# Side-chain replacements in a minibinder against isochorismatase hydrolase

The target is a bacterial isochorismatase hydrolase: MTSSKLEVLTPANCQIIFIDHQPQMAFGVQSIDRQVLKNNTVALAKAAKVFNIPTIITTVETESFSGNTYPELLDVFPGQDILERTSMNSWDDQKVRDALQANGKKKVVVAGLWTEVCNNSFALCAMQEGDYEIYMVADASGGTSKEAHDYAMQRMIQAGVIPVTWQQVMLEWQRDWGRVKRPTPR

The starting binder is: GFFQFLVRYVMAETLDEEAAAVAKYVKENILPNDDPDDIDEELIDQGEALLDIIEILLDEFKRKGKDKSPSYKLAEKLWDDVDDWLDAR

Every structure and binding outcome here comes from prediction, and none from measurement.

## Ala49 to Leu

What follows from changing Ala49 to Leu in the binder's third helix?

Computed binding holds about level, and the starting design remains the incumbent. Alanine only grazes target Val50, while leucine rests against Val50 and Arg182, but the added contact brings no clear benefit.

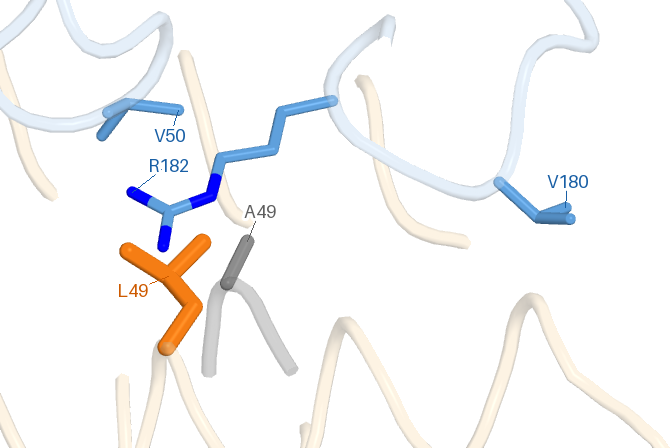
Ala49 to Leu near target Val50 and Arg182, with the old side chain gray, the new one orange and target residues blue. Only one of the repeated predictions is pictured each time, with dashes for its possible hydrogen bonds; only those that persist from model to model count as bonds in the text.

## Glu60 to Asp, Arg63 to Ala

How do Glu60 to Asp and Arg63 to Ala fare, farther along that helix?

Computed binding goes up sharply, and both are kept. Glu60 sat against the like-charged target Asp75, while Arg63 formed a salt bridge with Asp75 and hydrogen-bonded to its backbone. Neither new residue makes lasting contact. The binder shifts, bringing its Phe3 and Val7 onto target Met170 and its Ala49 onto target Trp177, while losing some packing against target Val50 and Lys46. Relieved repulsion and the new seating may explain the gain, but neither replacement is tested alone.

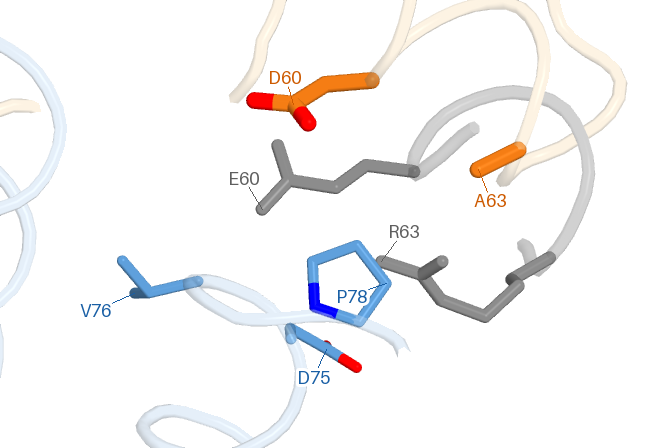
Glu60 to Asp and Arg63 to Ala, with target Asp75, Val76 and Pro78.

## Leu6 to Ala, Glu41 to Arg

What about Leu6 to Ala in the first helix, with Glu41 to Arg in the third?

Computed binding falls steeply, so the incumbent stays. Leu6 nestled among target Phe51, Met170, Gln174 and Trp177, whereas Glu41 only brushed target Arg182. The variant cannot be placed reliably, so lost hydrophobic packing is only a likely explanation.

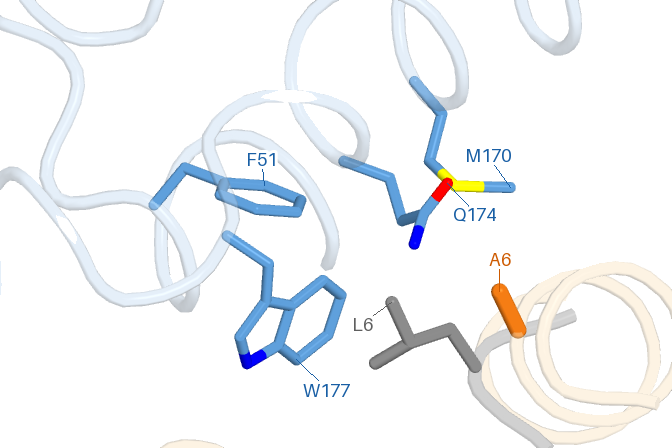
Leu6 to Ala, with target Phe51, Met170, Gln174 and Trp177.

## Ala49 to Leu, with Asp60 and Ala63 present

What does Ala49 to Leu do in the shifted binder?

Computed binding goes up, and Leu49 joins the incumbent. Alanine touched only target Trp177, while leucine also reaches Val50 and Phe51. The shift apparently lets a previously neutral replacement fill this hydrophobic patch.

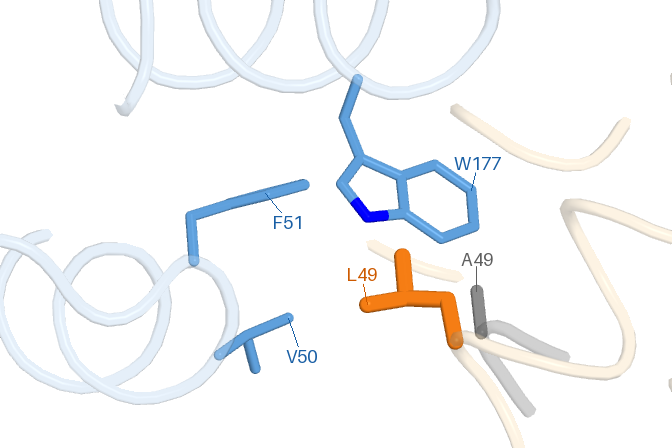
Ala49 to Leu, with target Val50, Phe51 and Trp177.

## Phe3 to Ile

Does Phe3 to Ile in the first helix matter?

Computed binding hardly moves, and Phe3 stays. Isoleucine keeps the contact with target Leu171, but both it and binder Val7 lose target Met170. A branched hydrophobic side chain seems adequate here.

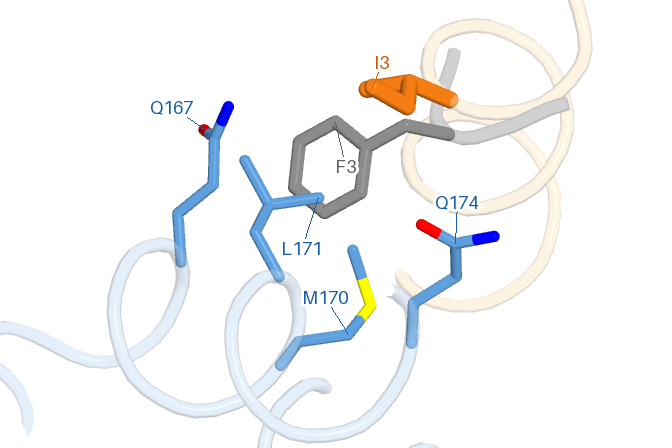
Phe3 to Ile, with target Met170 and Leu171.

## Glu48 to Ile, Ala63 to Arg

What comes of Glu48 to Ile and Ala63 to Arg in the third helix?

The pair raises computed binding and is carried forward. Glu48 skimmed target Arg182, whereas isoleucine lies against Trp177. Ala63 had no stable partner, while the restored arginine hydrogen-bonds to the backbone of target Asp75 and leans on Pro78. Either replacement could be responsible.

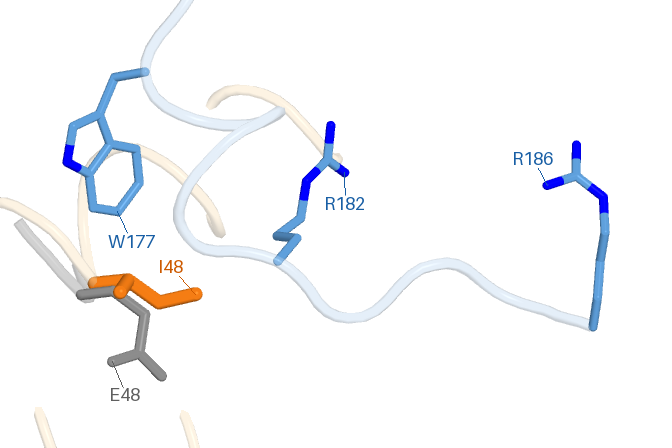
Glu48 to Ile, with target Trp177 and Arg182.

## Ile48 to Tyr

How does the binder respond to Ile48 to Tyr?

Computed binding is essentially unchanged, so Ile48 remains. Tyrosine trades packing against target Trp177 for packing against Pro183, perhaps an even exchange.

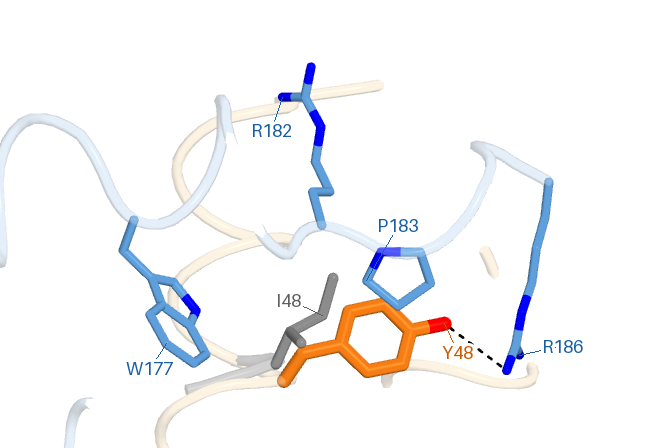
Ile48 to Tyr, with target Trp177 and Pro183.

## Val10 to Gly, Ala12 to Glu

What results from Val10 to Gly in the first helix and Ala12 to Glu in the following loop?

Computed binding goes down, and neither is kept. Both positions retain backbone hydrogen bonds to target Lys46, but glycine loses valine's packing against target Ala43, Lys46, Ala47, Trp166 and Met170. Binder Val7 picks up target Trp166 and Gln167, while binder Tyr9 leaves target Val50. The emptied pocket and glycine's weak helix preference are plausible causes, though Glu12 may contribute.

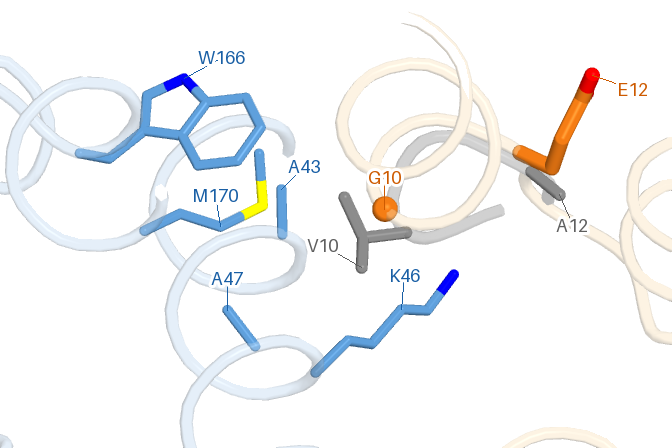
Val10 to Gly and Ala12 to Glu, with target Lys46, Trp166 and Met170.

## Glu41 to Pro, Asp45 to Leu

Where do Glu41 to Pro and Asp45 to Leu, both in the third helix, leave the design?

Computed binding stays about the same, and the incumbent stands. Neither residue at position 41 holds a contact. Leu45 keeps aspartate's contact with target Trp177 and adds Gly178 and Lys181, so wider contact need not mean improvement.

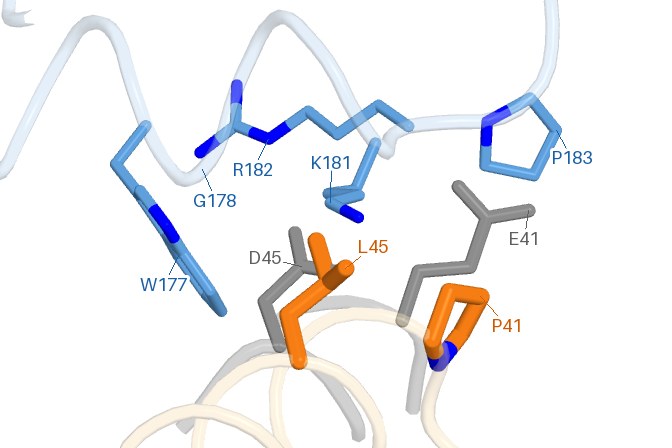
Asp45 to Leu and Glu41 to Pro, with target Trp177, Gly178 and Lys181.

## Asp45 to His, Ile48 to Arg

What happens with Asp45 to His and Ile48 to Arg, one turn apart?

This round leaves computed binding level and is not carried forward. Both positions give up target Trp177. Histidine lies along target Gly178 through Lys181 and arginine along target Arg182, each hydrogen-bonding to the backbone. These contacts may just offset the lost packing.

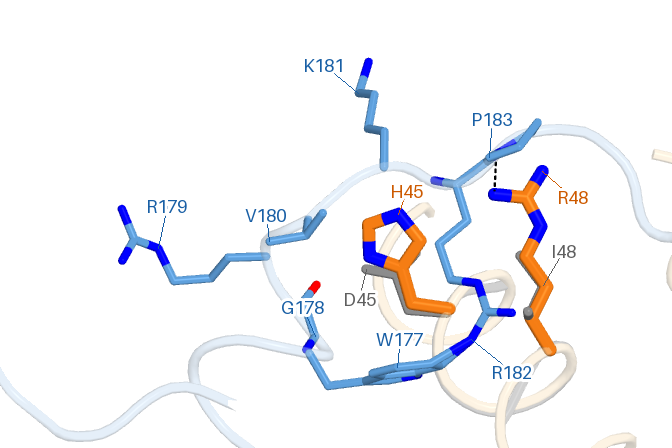
Asp45 to His and Ile48 to Arg, with target Trp177 through Pro183.

## Glu41 to Ala

What does Glu41 to Ala do alone?

Little changes in computed binding, and Glu41 stays. Glutamate has no persistent partner and alanine scarcely reaches target Arg182, suggesting a peripheral position.

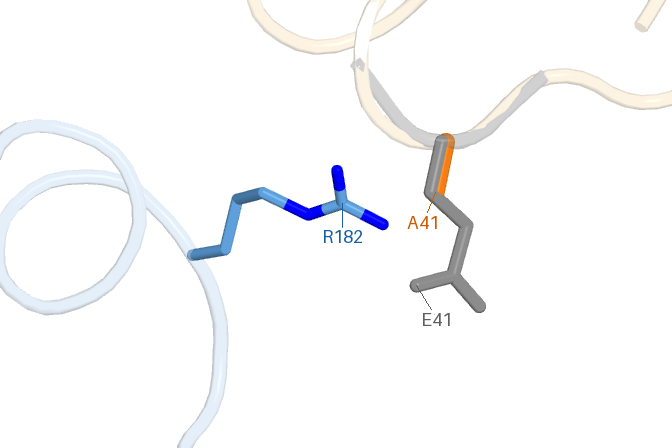
Glu41 to Ala, with target Arg182.

## Phe3 to Ala, Leu49 to Lys

How do Phe3 to Ala and Leu49 to Lys, on separate helices, perform together?

They lower computed binding and are dropped. Phe3 covered target Gln167, Met170 and Leu171, while alanine merely grazes Leu171 and Gln174. Lysine exchanges leucine's packing against target Val50, Phe51 and Trp177 for a hydrogen bond to the Trp177 backbone. The binder shifts, and its Val7 meets target Gln167. Either hydrophobic loss could explain the decline.

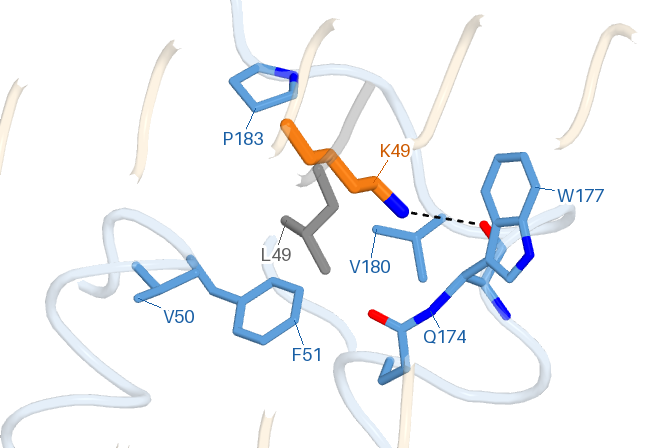
Leu49 to Lys, with target Val50, Phe51 and Trp177.

## Asp38 to Asn, Ile48 to Glu

What is the effect of Asp38 to Asn, in a loop, with Ile48 to Glu?

Computed binding holds steady, and neither is adopted. Position 38 lacks stable contact either way, and Glu48 only brushes target Trp177 and Lys181. Isoleucine's packing against Trp177 therefore looks dispensable, hinting that binder Arg63 mattered more in their joint gain.

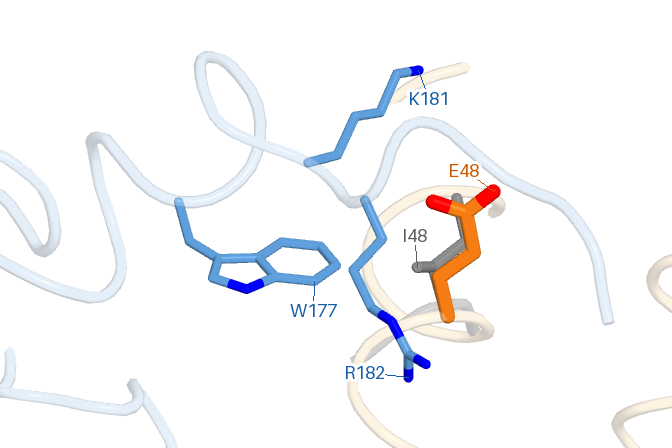
Ile48 to Glu, with target Trp177, Lys181 and Arg182.

## Asp52 to Tyr, Ile53 to Arg

What do Asp52 to Tyr and Ile53 to Arg do in the middle of the third helix?

Computed binding drops far below that of the incumbent, which stays. Asp52 skimmed target Trp177, and Ile53 pressed against target Val50. No dependable arrangement emerges for the variant. Arginine may suit that nonpolar spot poorly, or tyrosine may crowd the interface.

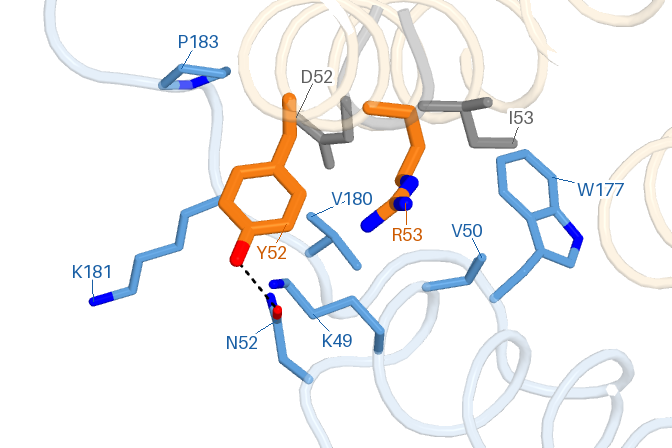
Asp52 to Tyr and Ile53 to Arg, with target Lys49, Val50 and Trp177.

## Leu49 to Phe, Arg63 to Glu

How does the same helix take Leu49 to Phe and Arg63 to Glu?

Computed binding declines, and both are set aside. Like leucine, phenylalanine contacts target Val50, Phe51 and Trp177. Glu63 keeps target Pro78 but loses the hydrogen bond to Asp75, while binder Asp60 gains a salt bridge with target Lys49. An acid near Asp75 may be unfavorable, though the ring's bulk could also matter.

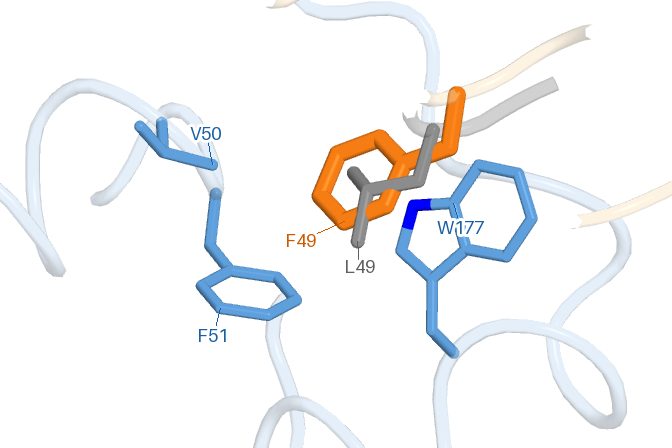
Leu49 to Phe, with target Val50, Phe51 and Trp177.

## Phe2 to Arg, Glu18 to Asp

What follows Phe2 to Arg in the first helix and Glu18 to Asp in the second?

Computed binding goes down a long way, and the incumbent holds. Asp18 preserves the salt bridge with target Lys46. Arginine replaces phenylalanine's packing against target Gln174 with hydrogen bonds to its side chain and backbone, and binder Leu49 loses target Phe51. Lost packing may outweigh the new bonds, but the replacements are not tested separately.

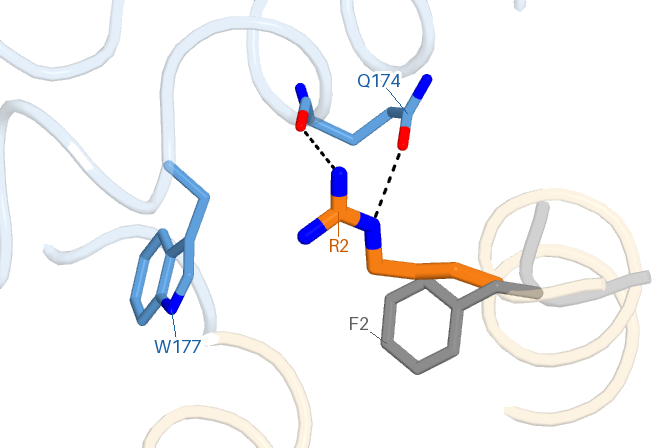
Phe2 to Arg, with target Gln174 and Trp177.

## What this target wants from a binder

The best design carries Glu48 to Ile, Ala49 to Leu and Glu60 to Asp, with computed binding far above the start: GFFQFLVRYVMAETLDEEAAAVAKYVKENILPNDDPDDIDEELIDQGILLLDIIEILLDDFKRKGKDKSPSYKLAEKLWDDVDDWLDAR

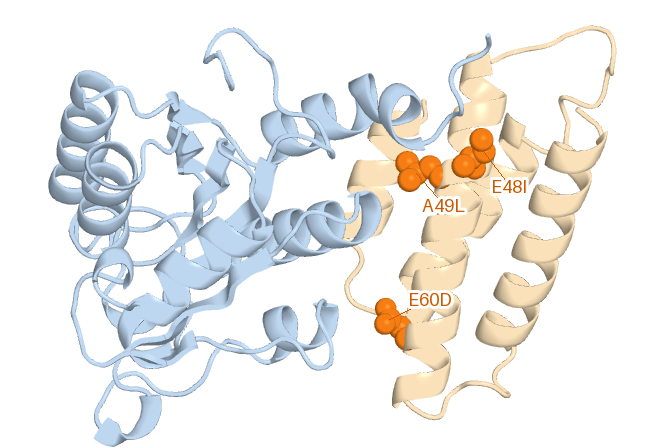
The final complex, with the target pale blue, the binder pale orange and side chains that differ from the start as orange spheres.

The predictions favor a hydrophobic face on the binder's first and third helices. In the first, Phe2 meets target Gln174, Phe or Ile at position 3 covers target Leu171, Leu6 lies against target Phe51 and Met170, and Val10 fits beside target Ala47 and Trp166. In the third, Leu49 spans target Val50, Phe51 and Trp177, with binder Ile53 also on Val50. Only Leu49 shows a gain in isolation, and only after the binder shifts.

Around this face, the favored design pairs binder Glu18 with target Lys46 and places binder Arg63 and Lys64 by target Asp75, with the shorter acid at position 60. Binder positions 41, 45 and 48 tolerate varied side chains. Judging from paired replacements, the predictions disfavor shrinking binder positions 3, 6 or 10, putting charge at 2, 49 or 53, and placing glutamate close to target Asp75.